# Mutating a nanobody against a ribosomal subunit interface protein

The starting design is a 121-residue nanobody that sits on its target, the ribosomal subunit interface protein of Pseudoxanthomonas wuyuanensis, mainly through CDR3. All structures and binding changes described here are computed predictions, not experimental observations.

Target: MTPFPLKITFQGMDASPALQADIEQHAAKLERFAPRLTACSVSVQQSERRHQKGNRYLVRIHATLPGGEIEAGHTAAPDRSHEDPYVAVRDAFTALRRQLEDFVRIQRGDVKRHSLASPPP

Starting nanobody: QVQLQESGGGLEQPGGSLRLSCATSGVLSRFDAVGWYRQAPGKQRELVATFSRGGSTKYADFVEGRFTISRDNAKNTVYLQMNGLRPEDTAVYYCHAALIYDGGENRIKYWGQGTQVTVSS

Predicted starting complex, target first:
């Protein structure tokens, strides 16, 4: 039972129960870092190179929280890791986690509550 | 804590003016982009105007020189001066602030509650 609604959508490919279970496992780990998530939507798009080789997977995550939202999972520089959908999922959730940590820190006012002489923990 | 509070909306006649304000309890200059979006009934939320961290401004094409975005960093407030109002400007106007990651597709987005602007003849 997830603590927040999770929607998983597949585009350009059939739904994969194994990949869906992997996404659910990653999403479940978010509770510890962002207990105020209100919804999470994960889109897995298979980008077919219609002529020869190398399917690529784009995983996009949209997360909502009180007062804001986060879009994660894109990278400016494509690499070969996106040829493996499990790696694409892992990378998207890694990016989401970093952005969630920033969102939570800013929402709590930690930057305002710490002196400028002390770096954030 | 980031909170965005809009004010200044209301009912106007075509050709009229309104000034929208968005006050924040946080440091406005910390965001990579701040500005205004709007959403008319049945339409998607669309950009109206933004300020970047570097001081550049951008306006949607439909603005056609009628609106001016400005900010006061000492007051942590962003403004939208709306002149020459038209019925198609009727929408909820949202204050928006963003932190931008990895070339612009990965974002933390903060939204205000919105203020209604209604232009009726």
């Amino acid at each position: 039972m997830t603590p927040f609604p999770l929607k998983i959508t597949f585009q350009g490919m059939d739904a994969s129960p194994a990949l869906q279970a992997d996404i659910e496992q990653h999403a479940a780990k978010l509770e510890r870092f962002a207990p105020r998530l209100t919804a999470c939507s994960v889109s897995v798009q298979q980008s077919e190179r219609r002529h020869q080789k190398g399917n690529r997977y784009l995983v996009r995550i949209h997360a909502t929280l009180p007062g804001g939202e986060i879009e994660a999972g894109h990278t400016a520089a494509p690499d070969r890791s996106h040829e493996d959908p499990y790696v694409a999922v892992r990378d998207a959730f890694t990016a989401l986690r970093r952005q969630l940590e920033d969102f939570v820190r800013i929402q709590r006012g930690d930057v305002k509550r710490h002196s400028l002489a002390s770096p954030p923990p | 804590q980031v909170q965005l509070q809009e004010s200044g909306g209301g009912l106007e006649q075509p050709g009229g003016s309104l000034r929208l304000s968005c006050a924040t309890s946080g440091v406005l200059s910390r965001f990579d982009a701040v500005g205004w979006y709007r959403q008319a009934p049945g339409k998607q939320r669309e950009l109206v105007a933004t300020f970047s961290r570097g001081g550049s401004t951008k306006y949607a094409d439909f603005v056609e020189g009628r609106f001016t975005i400005s900010r006061d960093n000492a007051k942590n407030t962003v403004y939208l001066q709306m002149n020459g109002l038209r019925p198609e400007d009727t929408a909820v106007y949202y204050c928006h602030a963003a932190l931008i990651y990895d070339g612009g597709e990965n974002r933390i987005k903060y939204w205000g509650q919105g203020t209604q602007v209604t232009v009726s003849s």

Numbering is sequential along each chain, not by an antibody scheme, and mutations always refer to the binder. Binder Arg107 and Lys109 pair backbone to backbone with a target strand at Glu71 and Glu69. Binder Tyr101, Ile108 and Tyr110 lie against a neighboring target helix bearing Gln99, Asp102 and Phe103.

## 1. Y101G

In a word, the prediction for Y101G is worse, and by a wide margin. Binder Tyr101 rests on target Gln99 and hydrogen bonds to target Asp102, whereas the glycine candidate cannot be placed reliably. Glycine offers neither contact and probably loosens the loop. The starting design remains the current lead.

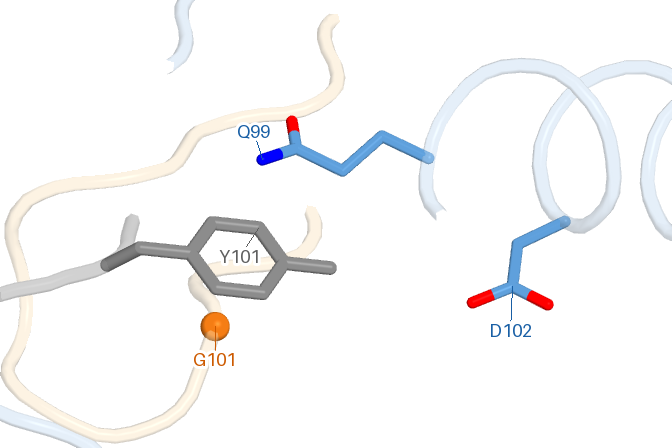
Y101G beside target Gln99 and Asp102, with the old side chain in gray, the new in orange and target residues in blue. Only one of the repeated predictions is pictured each time, with dashes for its possible hydrogen bonds; a bond that most other predictions lack is treated as absent in the text.

## 2. I100L

The I100L candidate's predicted grip on the target is tighter than before. Neither side chain makes steady target contact, so the effect may come indirectly through loop shape. Binder Asp102 and Arg107 gain packing on target Thr75 and Glu71, respectively, while binder Glu105 and Asn106 lose contacts with target His74. This candidate becomes the current lead.

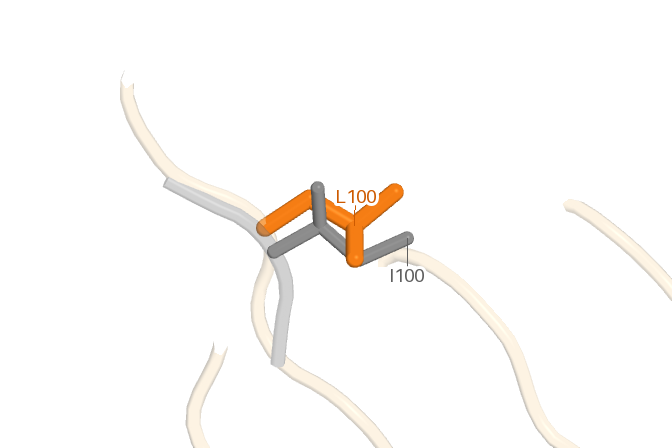
I100L, with no target residue near enough to draw.

## 3. L99N and I108L

Relative to the current lead, L99N with I108L greatly weakens the predicted association. Binder Leu99 only grazes target Ile106, but binder Ile108 nestles among target Ile70, Gln99 and Phe103. The candidate has no dependable pose, and the two effects cannot be separated. Neither mutation is kept.

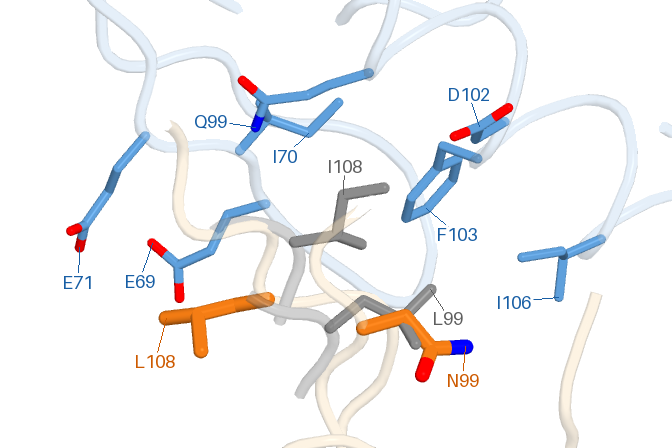
L99N and I108L laid onto the earlier pose, near target Ile70, Gln99, Phe103 and Ile106.

## 4. N106R

For predicted binding, N106R is strongly detrimental. Binder Asn106 hydrogen bonds to target Arg60 and the Gly73 backbone and packs on Ala72. With arginine, the placement becomes uncertain, plausibly because a long, positive side chain fits poorly beside target Arg60. Asn106 stays.

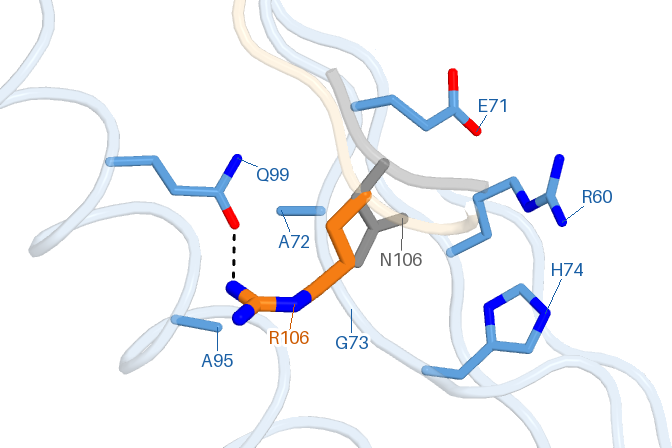
N106R near target Arg60, Ala72 and Gly73.

## 5. N106D and R107K

The computed verdict on N106D with R107K is much worse. Binder Asp106 retains target Ala72 and Gly73 and adds His74, but loses the hydrogen bond to Arg60 despite its complementary charge. Binder Lys107 still pairs with target Glu71, but its backbone no longer bonds to target Gln99. Either loss could matter, and both mutations are dropped.

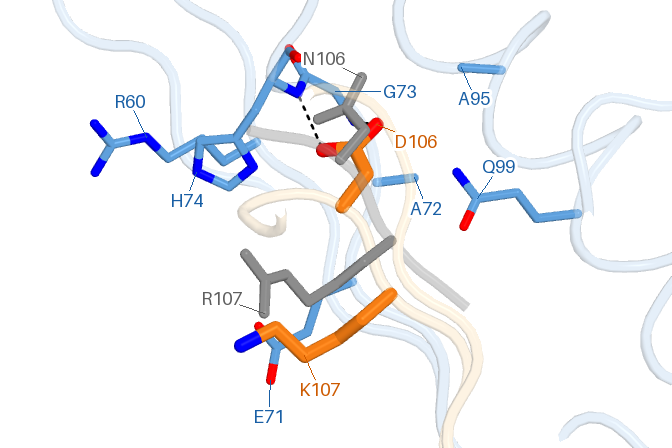
N106D and R107K near target Arg60, Glu71, His74 and Gln99.

## 6. N106S and I108L

With N106S and I108L, the modelled grip is far looser than before. No trustworthy pose emerges to replace the hydrogen bonds of binder Asn106 or the packing of binder Ile108. Serine has less reach and leucine branches differently, so either might disturb the fit. The current lead stands.

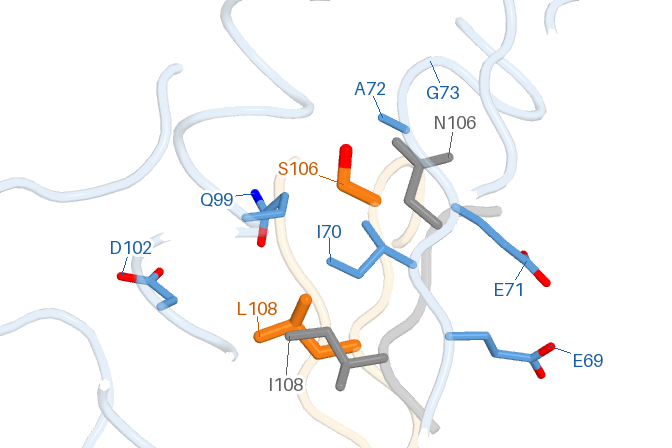
N106S and I108L near target Ile70, Ala72, Gly73 and Gln99.

## 7. Y101R and D102N

Against the current lead, Y101R with D102N weakens the computed association. Binder Arg101 forms a salt bridge with target Asp102 but gives up the tyrosine's packing on target Gln99. Binder Asn102 only brushes target Thr75, where aspartate packed. The new charge pair appears insufficient to offset the losses, and the candidate is set aside.

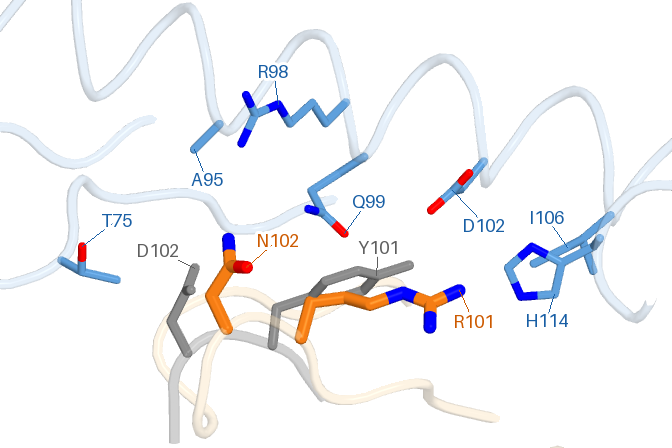
Y101R and D102N near target Thr75, Gln99 and Asp102.

## 8. N106T and Y110L

As far as binding goes, N106T with Y110L is predicted to be very detrimental. The pair removes the amide that bonds to target Arg60 and the ring that lies on target Phe103. The resulting pose is too uncertain to reveal which matters more, and neither mutation is retained.

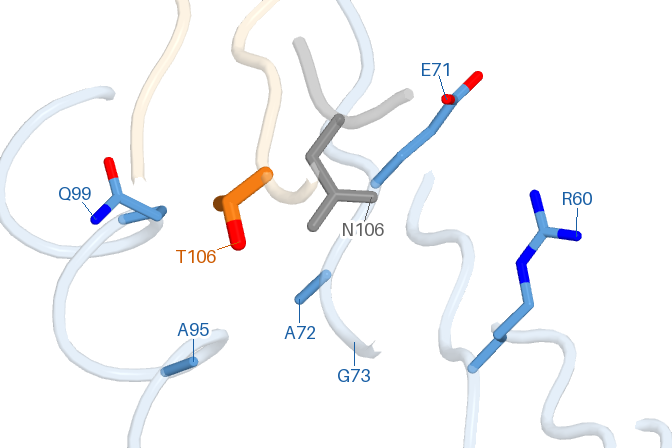
N106T near target Arg60, Ala72 and Gly73.

## 9. Y101F and K109Q

Summed up briefly, Y101F with K109Q is predicted to be far worse. Binder Phe101 still packs on target Gln99 but lacks the hydroxyl to bond with target Asp102. Binder Gln109 keeps its backbone pairing with target Glu69, yet loses the packing there and the salt bridge to target Glu71. The pose also shifts. Both polar losses may contribute, and the current lead is unchanged.

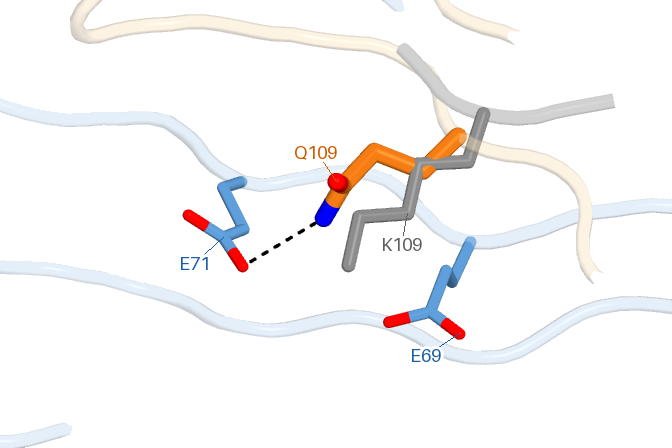
K109Q beside target Glu69 and Glu71.

## 10. Y110W

The Y110W candidate is expected to hold the target more tightly. Binder Tyr110 packs only on target Phe103, while tryptophan also reaches target Ile106, and binder Val2 gains a backbone hydrogen bond to target Gln107. Better coverage of the helix's hydrophobic face may outweigh a few contacts lost along the target strand and adjoining loop. Y110W joins I100L in the current lead.

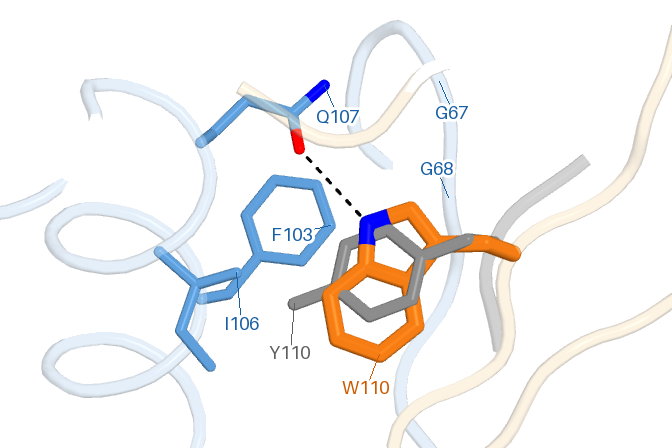
Y110W near target Phe103, Ile106 and Gln107.

## 11. I108L

Compared with the current lead, I108L alone sharply weakens the modelled association. Binder Leu108 still touches target Ile70 and Phe103, but trades Gln99 for Asp102. Since the two side chains are isomers, shape is the likely issue: isoleucine's beta branch may suit both this groove and the extended backbone. This could also account for much of the decline in candidates 3 and 6. Ile108 stays.

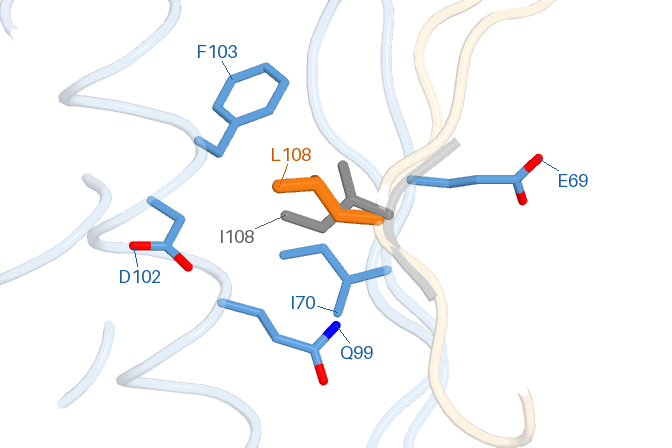
I108L among target Ile70, Gln99, Asp102 and Phe103.

## 12. W110L

In terms of predicted binding, W110L is about neutral. Binder Leu110 keeps target Phe103 and lets go of target Ile106, which binder Val2 and Leu99 now cover, perhaps in compensation. An aromatic ring thus seems optional, which points toward N106T as the problem in candidate 8, although the background differs. The current lead keeps Trp110.

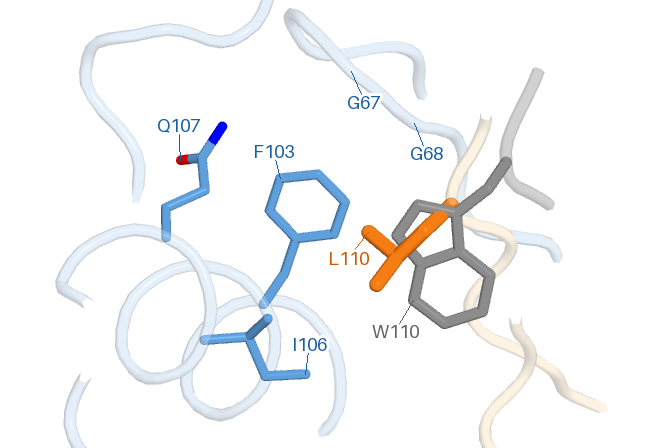
W110L near target Phe103, Ile106 and Gln107.

## 13. R30I and K109R

In a word, R30I with K109R is computed to be better. In CDR1, binder Ile30 skims target Ile106, as arginine did, and now Arg113 too. Binder Arg109 preserves lysine's backbone pairing with target Glu69 and salt bridge to Glu71, though it no longer packs on Glu71. These contacts do not clearly explain the gain, and neither mutation can be credited alone. Both enter the current lead.

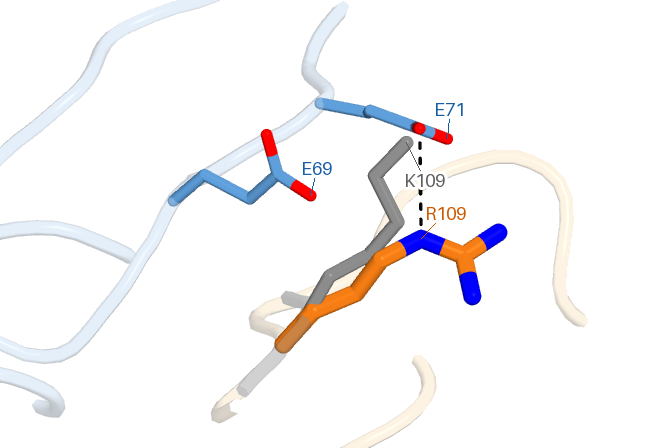
K109R beside target Glu69 and Glu71.

## 14. W110T

The W110T candidate's predicted hold is looser than before. In the current lead, binder Trp110 packs on target Phe103 and Ile106 and hydrogen bonds to Gln107. Threonine replaces all this with a bond to the target Gly67 backbone. Tyrosine, tryptophan and leucine all reach Phe103, so losing that packing is the probable cost. Trp110 stays.

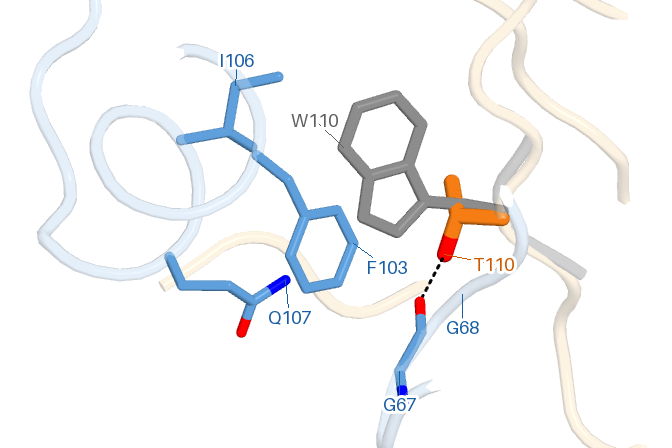
W110T near target Gly67, Phe103, Ile106 and Gln107.

## 15. I108Y

Relative to the current lead, I108Y is predicted to weaken the association greatly. Binder Tyr108 keeps isoleucine's partners and adds target Gly68 and Glu69, but binder Gln1 and Val2 lose their backbone bonds to target Gln107. As with leucine, the shape probably suits the groove poorly, despite the broader contact. The mutation is dropped.

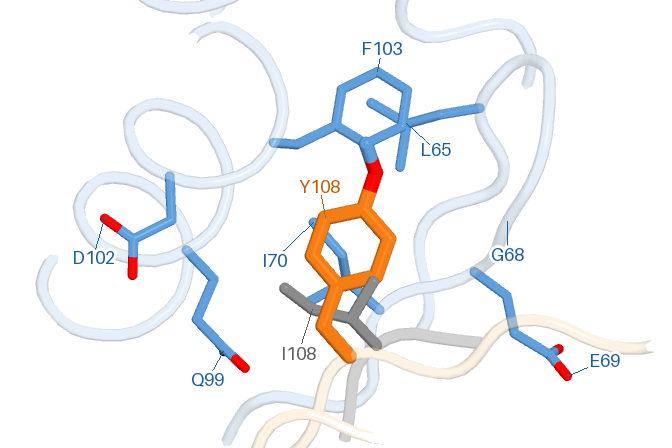
I108Y among target Gly68, Glu69, Ile70, Gln99 and Phe103.

## 16. Y101N and R107I

For modelled binding, Y101N with R107I is highly detrimental. Binder Asn101 packs on target Gln99 and hydrogen bonds to it and to Arg113, but loses target Asp102. Binder Ile107 retains backbone pairing with target Glu71, without arginine's packing there or its backbone bond to target Gln99. The cost cannot be assigned to either mutation, and neither is kept.

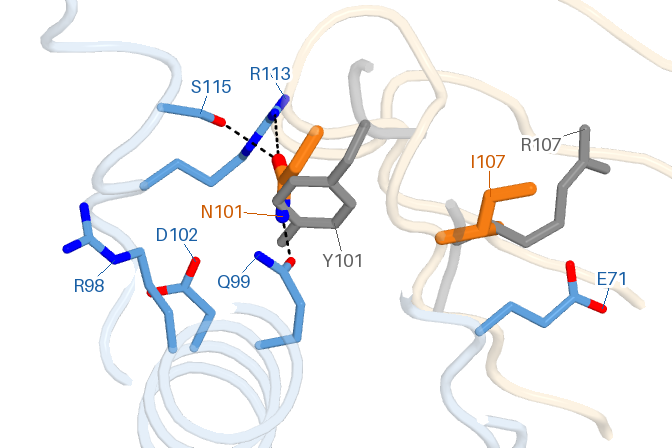
Y101N and R107I near target Glu71, Gln99, Asp102 and Arg113.

## The final design and what the target favors

The best design overall is candidate 13, which carries R30I, I100L, K109R and Y110W. It is predicted to bind far better than the starting nanobody, with a confidently modelled interface.

Final nanobody: QVQLQESGGGLEQPGGSLRLSCATSGVLSIFDAVGWYRQAPGKQRELVATFSRGGSTKYADFVEGRFTISRDNAKNTVYLQMNGLRPEDTAVYYCHAALLYDGGENRIRWWGQGTQVTVSS

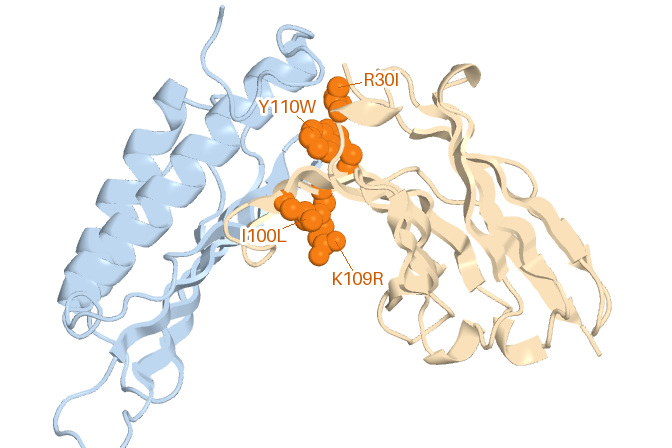
The final complex, with the target in pale blue, the binder in pale orange and side chains that differ from the start as orange spheres.

The predictions favor a CDR3 that pairs with the target strand at Glu69 and Glu71 while covering the adjacent helix. At binder position 108, they favor isoleucine against target Ile70, Gln99 and Phe103. Position 110 needs a hydrophobic side chain that reaches target Phe103, with tryptophan and leucine about equal. Binder Tyr101 supplies both packing on target Gln99 and a bond to target Asp102, while binder Asn106 links target Arg60 and Gly73. Every candidate replacing either fares worse.

The predictions also favor keeping binder Arg107 and a positive charge at 109 near target Glu71, though these positions change only in paired mutations. Leucine is preferred to isoleucine at 100, apparently indirectly, and Ile30 is supported only together with Arg109. The mutations to avoid most clearly are glycine at 101, arginine at 106, leucine or tyrosine at 108 and threonine at 110.